# Tuning a minibinder against ATG12

The binder covers a mostly loop-built surface of the ubiquitin-like protein ATG12, bordered by a short helix and a strand. It is a 64-residue minibinder with two helices.

Target sequence: MAETTEKTEVASPTSAEAGSFPQTSDQRKKIDVLLKGAGDAPIMKKKKWAVDPTKKVSWIIEFIRKYIKCEPHESLFLYVNQSFAPSPDQEMQNLYECFGSDGKLILHYCKTQAWG

Starting binder: SQEEIKRIERKIKLLKQQLKYIQQQRKNFGGNPRHAEFYERQQKYIIEKIAKLEKQLRKLKEKD

In silico complex, binder last:
């Protein structure tokens, strides 16, 4: 949406609400992500997460690696609908808009690259 | 509807970007058989998905 707006990238016309970005009152949009293990990956105790839509896939992968205590040499792959592994630079907002359903984005994580 | 058309167009754009990423990964890691098969499957899936979405998009635009 344009605001001020002309030529500028500045946000929308409601600049007045900009003060307490974004999570101060918990009214800012987060996306609900459901993380499911696949293959021999450990099952996470907490599977549902509210994620800042500006986070990148690489951040989510690192979060999961720490949560399940992956060793540095172990690979972790993240899949959209068990179909493809998104680029590490992809934003969660884009994945949610394109592949989200019923108010959530389902992602699978796995330690093996081949053979789901 | 125009909103549905825009949603499909965004999905196609994302999948085309993803296809480029996968083609690069195949070049970088294609010497390992497990990596090669992994990326080849994803590439096939993405190509087929784009084709289906482009067909849907054409049909939606014909009704407008």
């Amino acid at each position: 949406m344009a605001e001020t707006t002309e030529k500028t990238e500045v946000a929308s016309p409601t600049s007045a609400e900009a003060g307490s970005f974004p999570q101060t009152s918990d009214q800012r949009k987060k996306i609900d992500v459901l993380l499911k293990g696949a293959g021999d990956a450990p099952i996470m105790k907490k599977k549902k997460w509210a994620v800042d839509p500006t986070k990148k896939v690489s951040w989510i992968i690192e979060f999961i690696r720490k949560y399940i205590k992956c060793e540095p040499h172990e690979s972790l792959f993240l899949y959209v609908n068990q179909s493809f592994a998104p680029s590490p630079d992809q934003e969660m907002q884009n994945l949610y808009e394109c592949f989200g359903s019923d108010g959530k984005l389902i992602l699978h994580y796995c330690k093996t690259q081949a053979w789901g | 509807s125009q909103e549905e058309i825009k949603r499909i167009e965004r999905k196609i754009k994302l999948l085309k970007q993803q296809l480029k990423y996968i083609q690069q990964q195949r070049k970088n890691f294609g010497g390992n058989p497990r990596h090669a098969e992994f990326y080849e499957r994803q590439q096939k899936y993405i190509i087929e998905k784009i084709a289906k979405l482009e067909k849907q998009l054409r049909k939606l635009k014909e009704k407008d």

All structures and effects here come from computation, not experiment. Each mutant carries substitutions in the binder and is compared with the current lead, initially the starting design.

## K11Q

Q: Binder K11, in helix 1, rests against target C98 and F99. Does K11Q sacrifice binding strength?

A: No, predicted strength is preserved, and the current lead stays. Glutamine loses target F99 but hydrogen-bonds to the C98 backbone, perhaps an even trade.

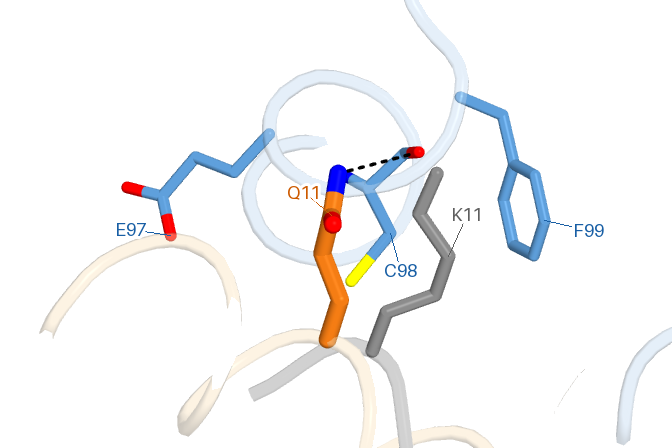
K11Q beside target E97, C98 and F99, with the old side chain gray, the new one orange and target residues blue. Dashes in these pictures mark polar contacts in a single prediction; the text counts only contacts that most of the models share.

## Q42F

Q: Binder Q42, in helix 2, touches target F84 and hydrogen-bonds to the A85 backbone. Is Q42F tighter, looser or the same?

A: Looser, as modelled, so it is dropped. No reliable pose emerges. Phenylalanine cannot make that hydrogen bond and may crowd the loop.

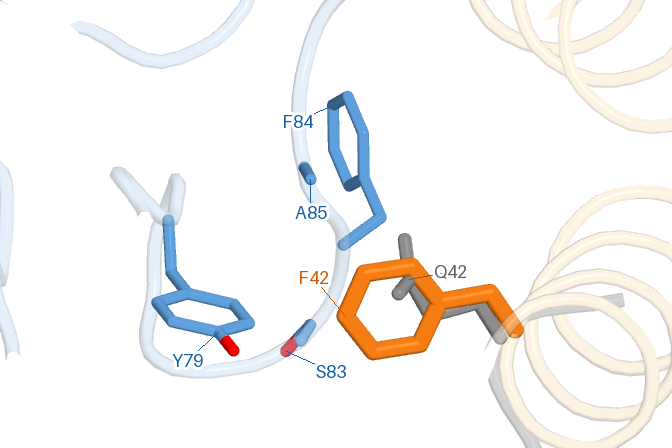
Q42F near target S83, F84 and A85.

## R10E and Y39L

Q: Binder R10 forms a salt bridge with target E97; binder Y39 has no steady contact. Do R10E and Y39L strengthen, weaken or preserve binding?

A: They weaken it greatly, by this estimate, and are discarded. The pose is uncertain. Glutamate facing target E97 probably turns attraction into repulsion, though Y39L may contribute.

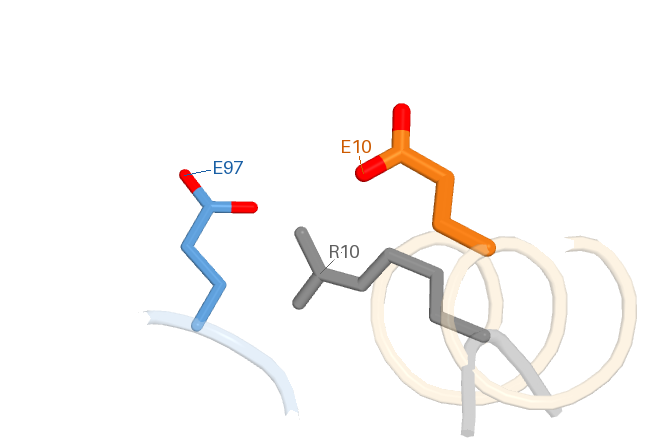
R10E beside target E97.

## Y21T

Q: Binder Y21 lies against target S87 and P88. Does Y21T sacrifice binding strength?

A: Yes, predicted strength falls sharply, and tyrosine stays. The mutant has no dependable placement. Aromatic rings stack well on proline, and threonine is probably too short to cover this loop.

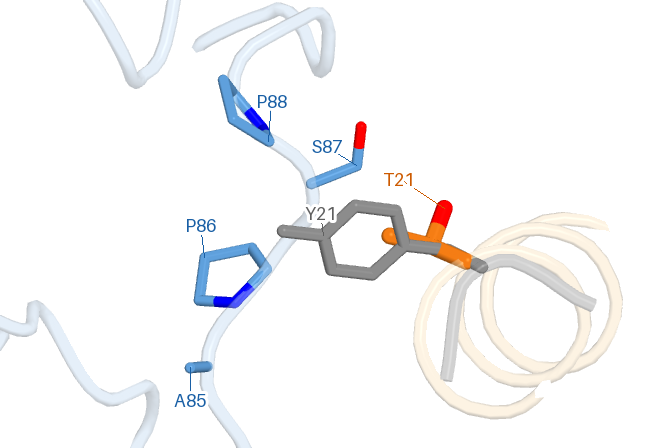
Y21T, laid onto the earlier design's pose, near target P86, S87 and P88.

## Q18L and Y39G

Q: Binder Q18 touches target F84 and P86 and hydrogen-bonds to the backbone of A85 and S87. Binder Y39 lacks steady contact. What is the verdict on Q18L with Y39G?

A: About the same predicted binding, so neither is kept. Leucine meets target F84 and F99, while glycine stays out of contact. Hydrophobic packing and rearranged neighboring contacts may offset the lost hydrogen bonds.

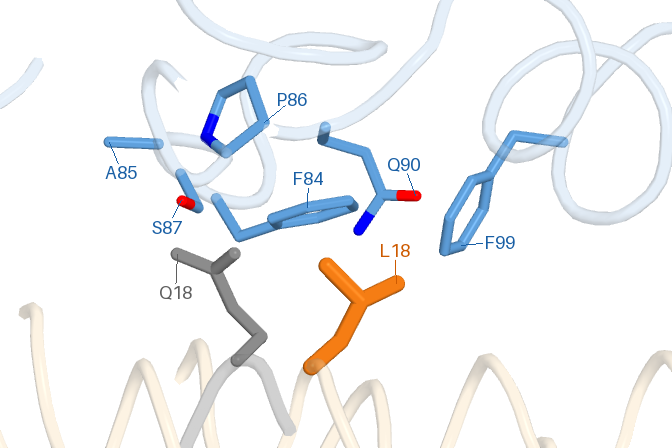
Q18L among target F84, A85, S87 and F99.

## Q18L and H35F

Q: Binder Q18 grips the target's F84–S87 loop, and binder H35 grazes target Q113. What is your estimate for Q18L with H35F?

A: Weaker predicted binding, with an unsettled pose; both are dropped. Since Q18L is tolerated alongside Y39G, suspicion falls on H35F or the combination.

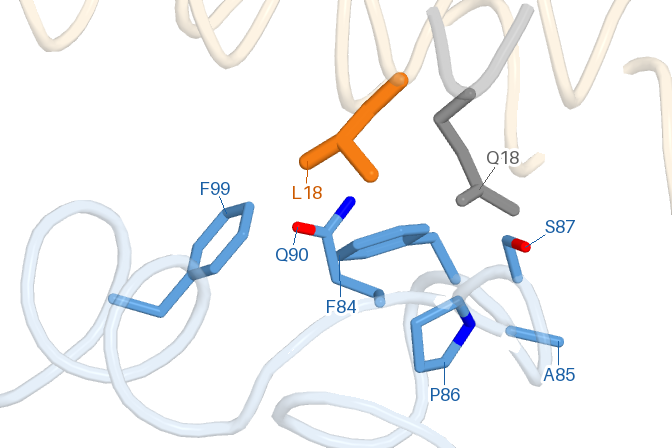
Q18L near target F84, P86 and F99.

## F38M and Y45A

Q: Binder F38 contacts target Y79 and Q113, and binder Y45 covers target S83 and F84. Do F38M and Y45A sacrifice strength?

A: Yes, in the prediction, so the current lead stands. No trustworthy pose results. Alanine probably leaves target F84 less covered, but the substitutions are not separated here.

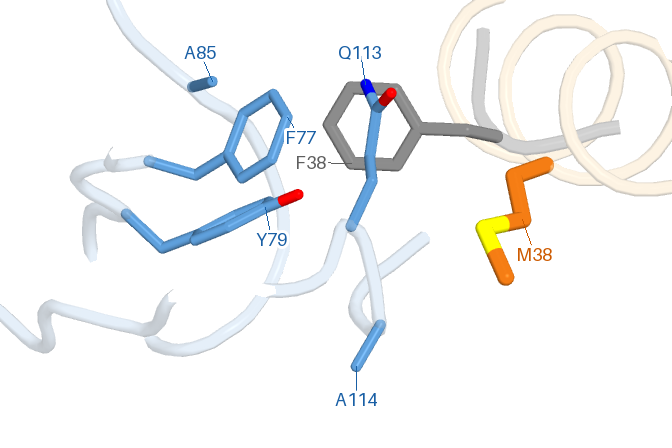
F38M near target Y79, A85 and Q113.

## E37I

Q: Binder E37, in helix 2, has no stable target contact. Is E37I tighter, looser or the same?

A: About the same, as computed, and it is not adopted. Isoleucine finds no lasting partner either, which likely explains the indifference.

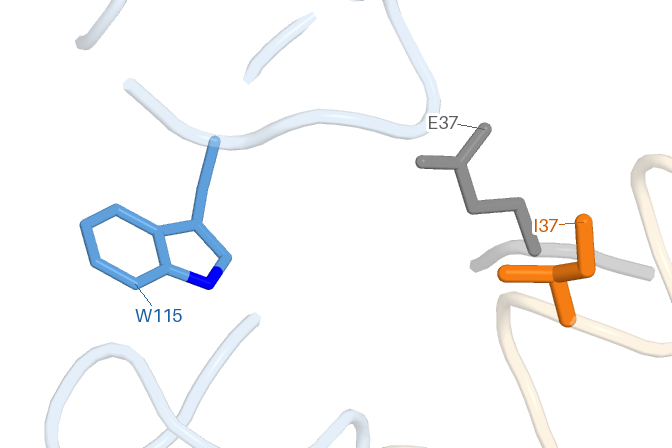
E37I with target W115.

## K11E and L14F

Q: Binder K11 touches target C98 and F99; binder L14 nestles among target Q90, N94, C98 and F99. Do K11E and L14F strengthen, weaken or preserve binding?

A: They weaken it greatly, by this estimate, and are set aside. The pose is unresolved. Glutamate may repel target E97, phenylalanine may overfill the space, or both.

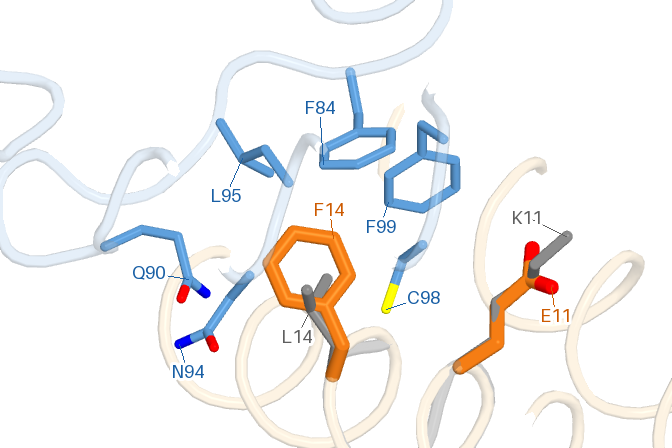
L14F and K11E, laid onto the earlier design's pose, near target N94, C98 and F99.

## Q42M and Y45Q

Q: Binder Q42 and Y45 both touch target F84, while also reaching target A85 and S83, respectively. Do Q42M and Y45Q sacrifice strength?

A: Yes, modelled strength declines, and neither is retained. Placement is uncertain. Losing the glutamine's hydrogen bond or the tyrosine's ring could be responsible.

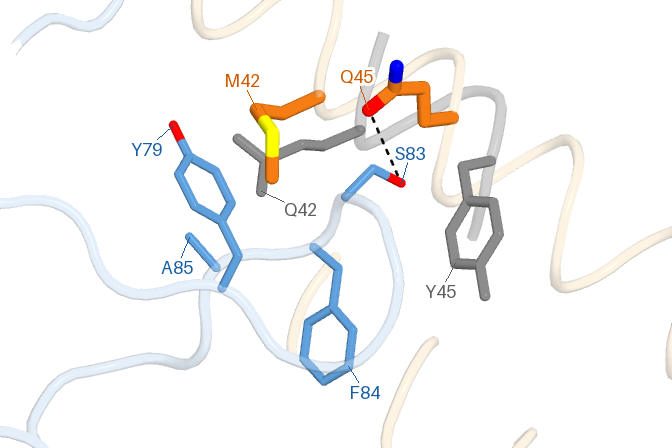
Q42M and Y45Q around target S83, F84 and A85.

## L15R and F38T

Q: Binder L15 leans on target F84, and binder F38 on target Y79 and Q113. What is the verdict on L15R with F38T?

A: Looser, as predicted, so the current lead holds. No convincing pose appears. Charge beside a hydrophobic patch and a shortened side chain at 38 are both plausible costs.

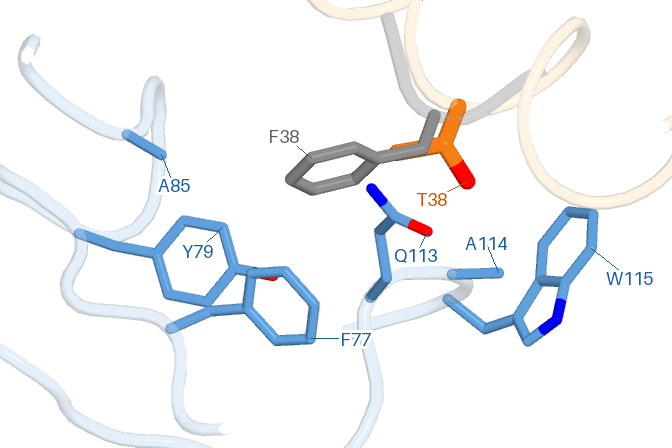
F38T, laid onto the earlier design's pose, near target Y79 and Q113.

## F29Y and H35M

Q: Binder F29 has no steady contact, and binder H35 only brushes target Q113. What is your estimate for F29Y with H35M?

A: Stronger predicted binding; this mutant becomes the current lead. Methionine settles against target Q113, binder Y45 gains a hydrogen bond to target S83, and binder Y29 remains unengaged. Flexible methionine may fit this edge better, though its effect is not isolated.

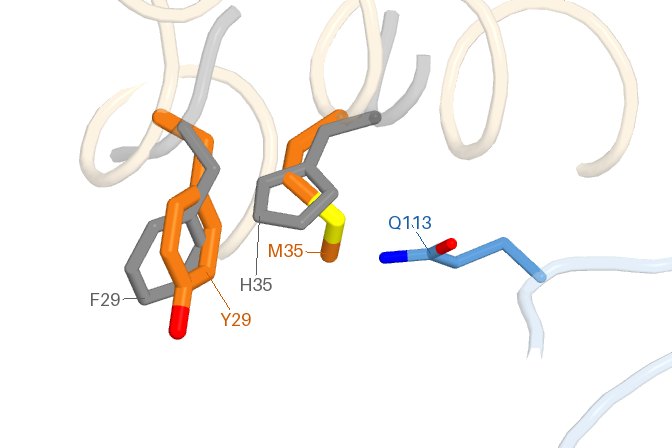
H35M and F29Y with target Q113.

## Q42S

Q: In the current lead, binder Q42 simply rests on target F84. Does Q42S sacrifice strength?

A: No, predicted strength improves, and Q42S is carried forward. Serine keeps target F84 and hydrogen-bonds to the S83 backbone. The pose shifts: binder L15 moves from target F84 to C98, and binder R10 bonds to target N94. A small polar group probably lets the helix seat better.

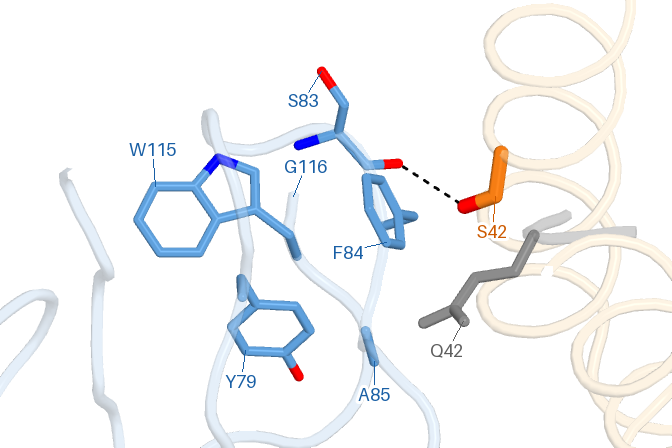
Q42S near target S83, F84 and A85.

## L14I and K49Y

Q: Binder L14 now touches target N94 and C98, and binder K49 touches target F99. Are L14I and K49Y together tighter, looser or the same?

A: Tighter, as modelled, and both join the current lead. Isoleucine keeps leucine's partners. Tyrosine lies against target F99 and adds a hydrogen bond to the C98 backbone, although binder R10 loses its bond to target N94. The tyrosine's ring and hydroxyl may explain the gain, but neither substitution is tested alone.

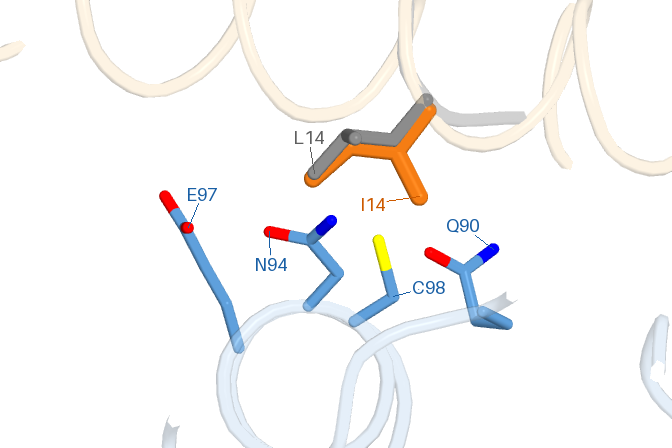
L14I near target N94, E97 and C98.

## F38M and K63A

Q: Binder F38 now contacts target Y79, F84, A85, A114 and W115; binder K63 has no regular partner. Do F38M and K63A strengthen, weaken or preserve binding?

A: They preserve it, by this estimate, and are not adopted. Methionine meets target F77, Y79, A85 and Q113, while alanine stays clear. A sizeable hydrophobic side chain apparently suffices at 38. This points toward Y45A in the earlier pairing, though the surrounding design differs.

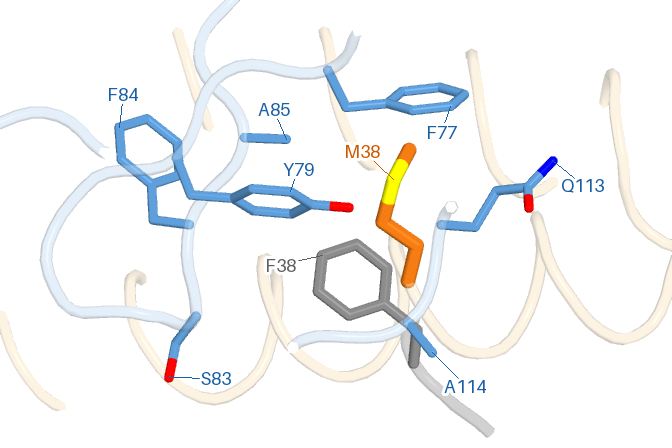
F38M among target F77, Y79, A85 and Q113.

## N28R and I46L

Q: Binder N28 lacks steady contact, and binder I46 touches target F84. Do N28R and I46L sacrifice strength?

A: Yes, computed strength drops, so both are left behind. Leucine still touches target F84 and arginine finds no partner. Binder Q18 loses target P86 and its bond to A85, but so it does in the tolerated F38M and K63A mutant. The contacts offer no clear explanation.

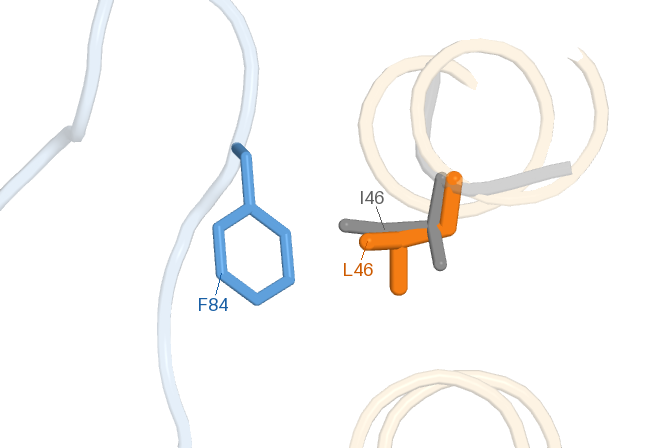
I46L beside target F84, with the old binder laid onto the new pose.

## I14V and S42D

Q: Binder I14 touches target N94 and C98; binder S42 touches target F84 and bonds to the S83 backbone. What is the verdict on I14V with S42D?

A: Looser, in the prediction, and the current lead remains. Valine keeps the same partners, while aspartate retains target F84 and bonds to the A85 backbone instead. Binder R10 and K11 lose packing against target E97. Valine's smaller size or a partly buried charge may be the cost.

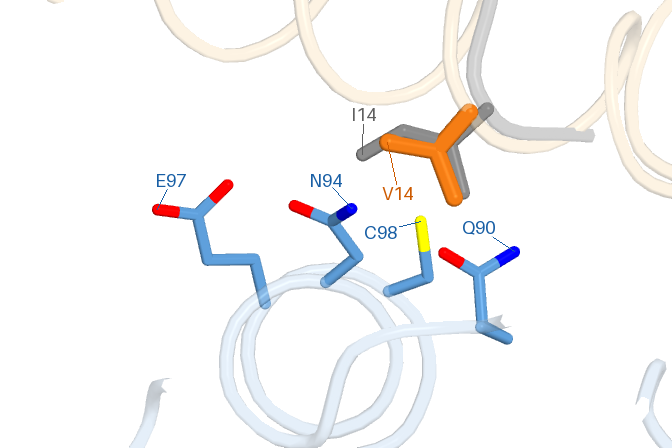
I14V near target N94, E97 and C98.

## The resulting design

The best design carries L14I, F29Y, H35M, Q42S and K49Y. It is predicted to bind far better than the start, with a confidently modelled interface.

Final binder: SQEEIKRIERKIKILKQQLKYIQQQRKNYGGNPRMAEFYERSQKYIIEYIAKLEKQLRKLKEKD

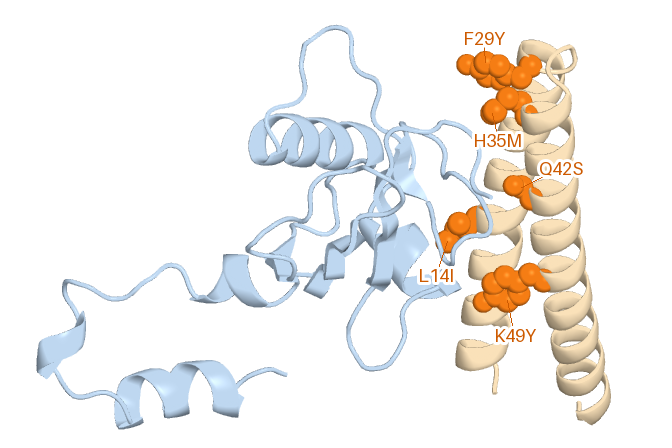
The final complex, with the target pale blue, the binder pale orange and side chains that differ from the start as orange spheres.

## What ATG12 wants from a binder

Along the target's S83–P88 loop, the predictions favor an aromatic ring at binder 21 and a small, neutral hydrogen-bonding residue at 42, the two clearest lessons from single substitutions. Binder Q18 bonds to this loop's backbone, although leucine can be tolerated. Binder Y45 and I46 cover target F84.

At the target helix, the favored arrangement has arginine at binder 10 facing target E97, mid-sized aliphatic residues at 14 and 15, and tyrosine at 49 against target F99. Binder 11 accepts lysine or glutamine. Near the target's C-terminal tail, the predictions favor methionine at binder 35 and phenylalanine or methionine at 38, while binder R34 and R41 bond to the tail's backbone.

The predictions argue against shrinking binder Y21 or putting a bulky ring at 42. More tentatively, since the evidence comes from paired substitutions, they disfavor acids at 10, 11 or 42, a ring at 14 and removing the ring at 45.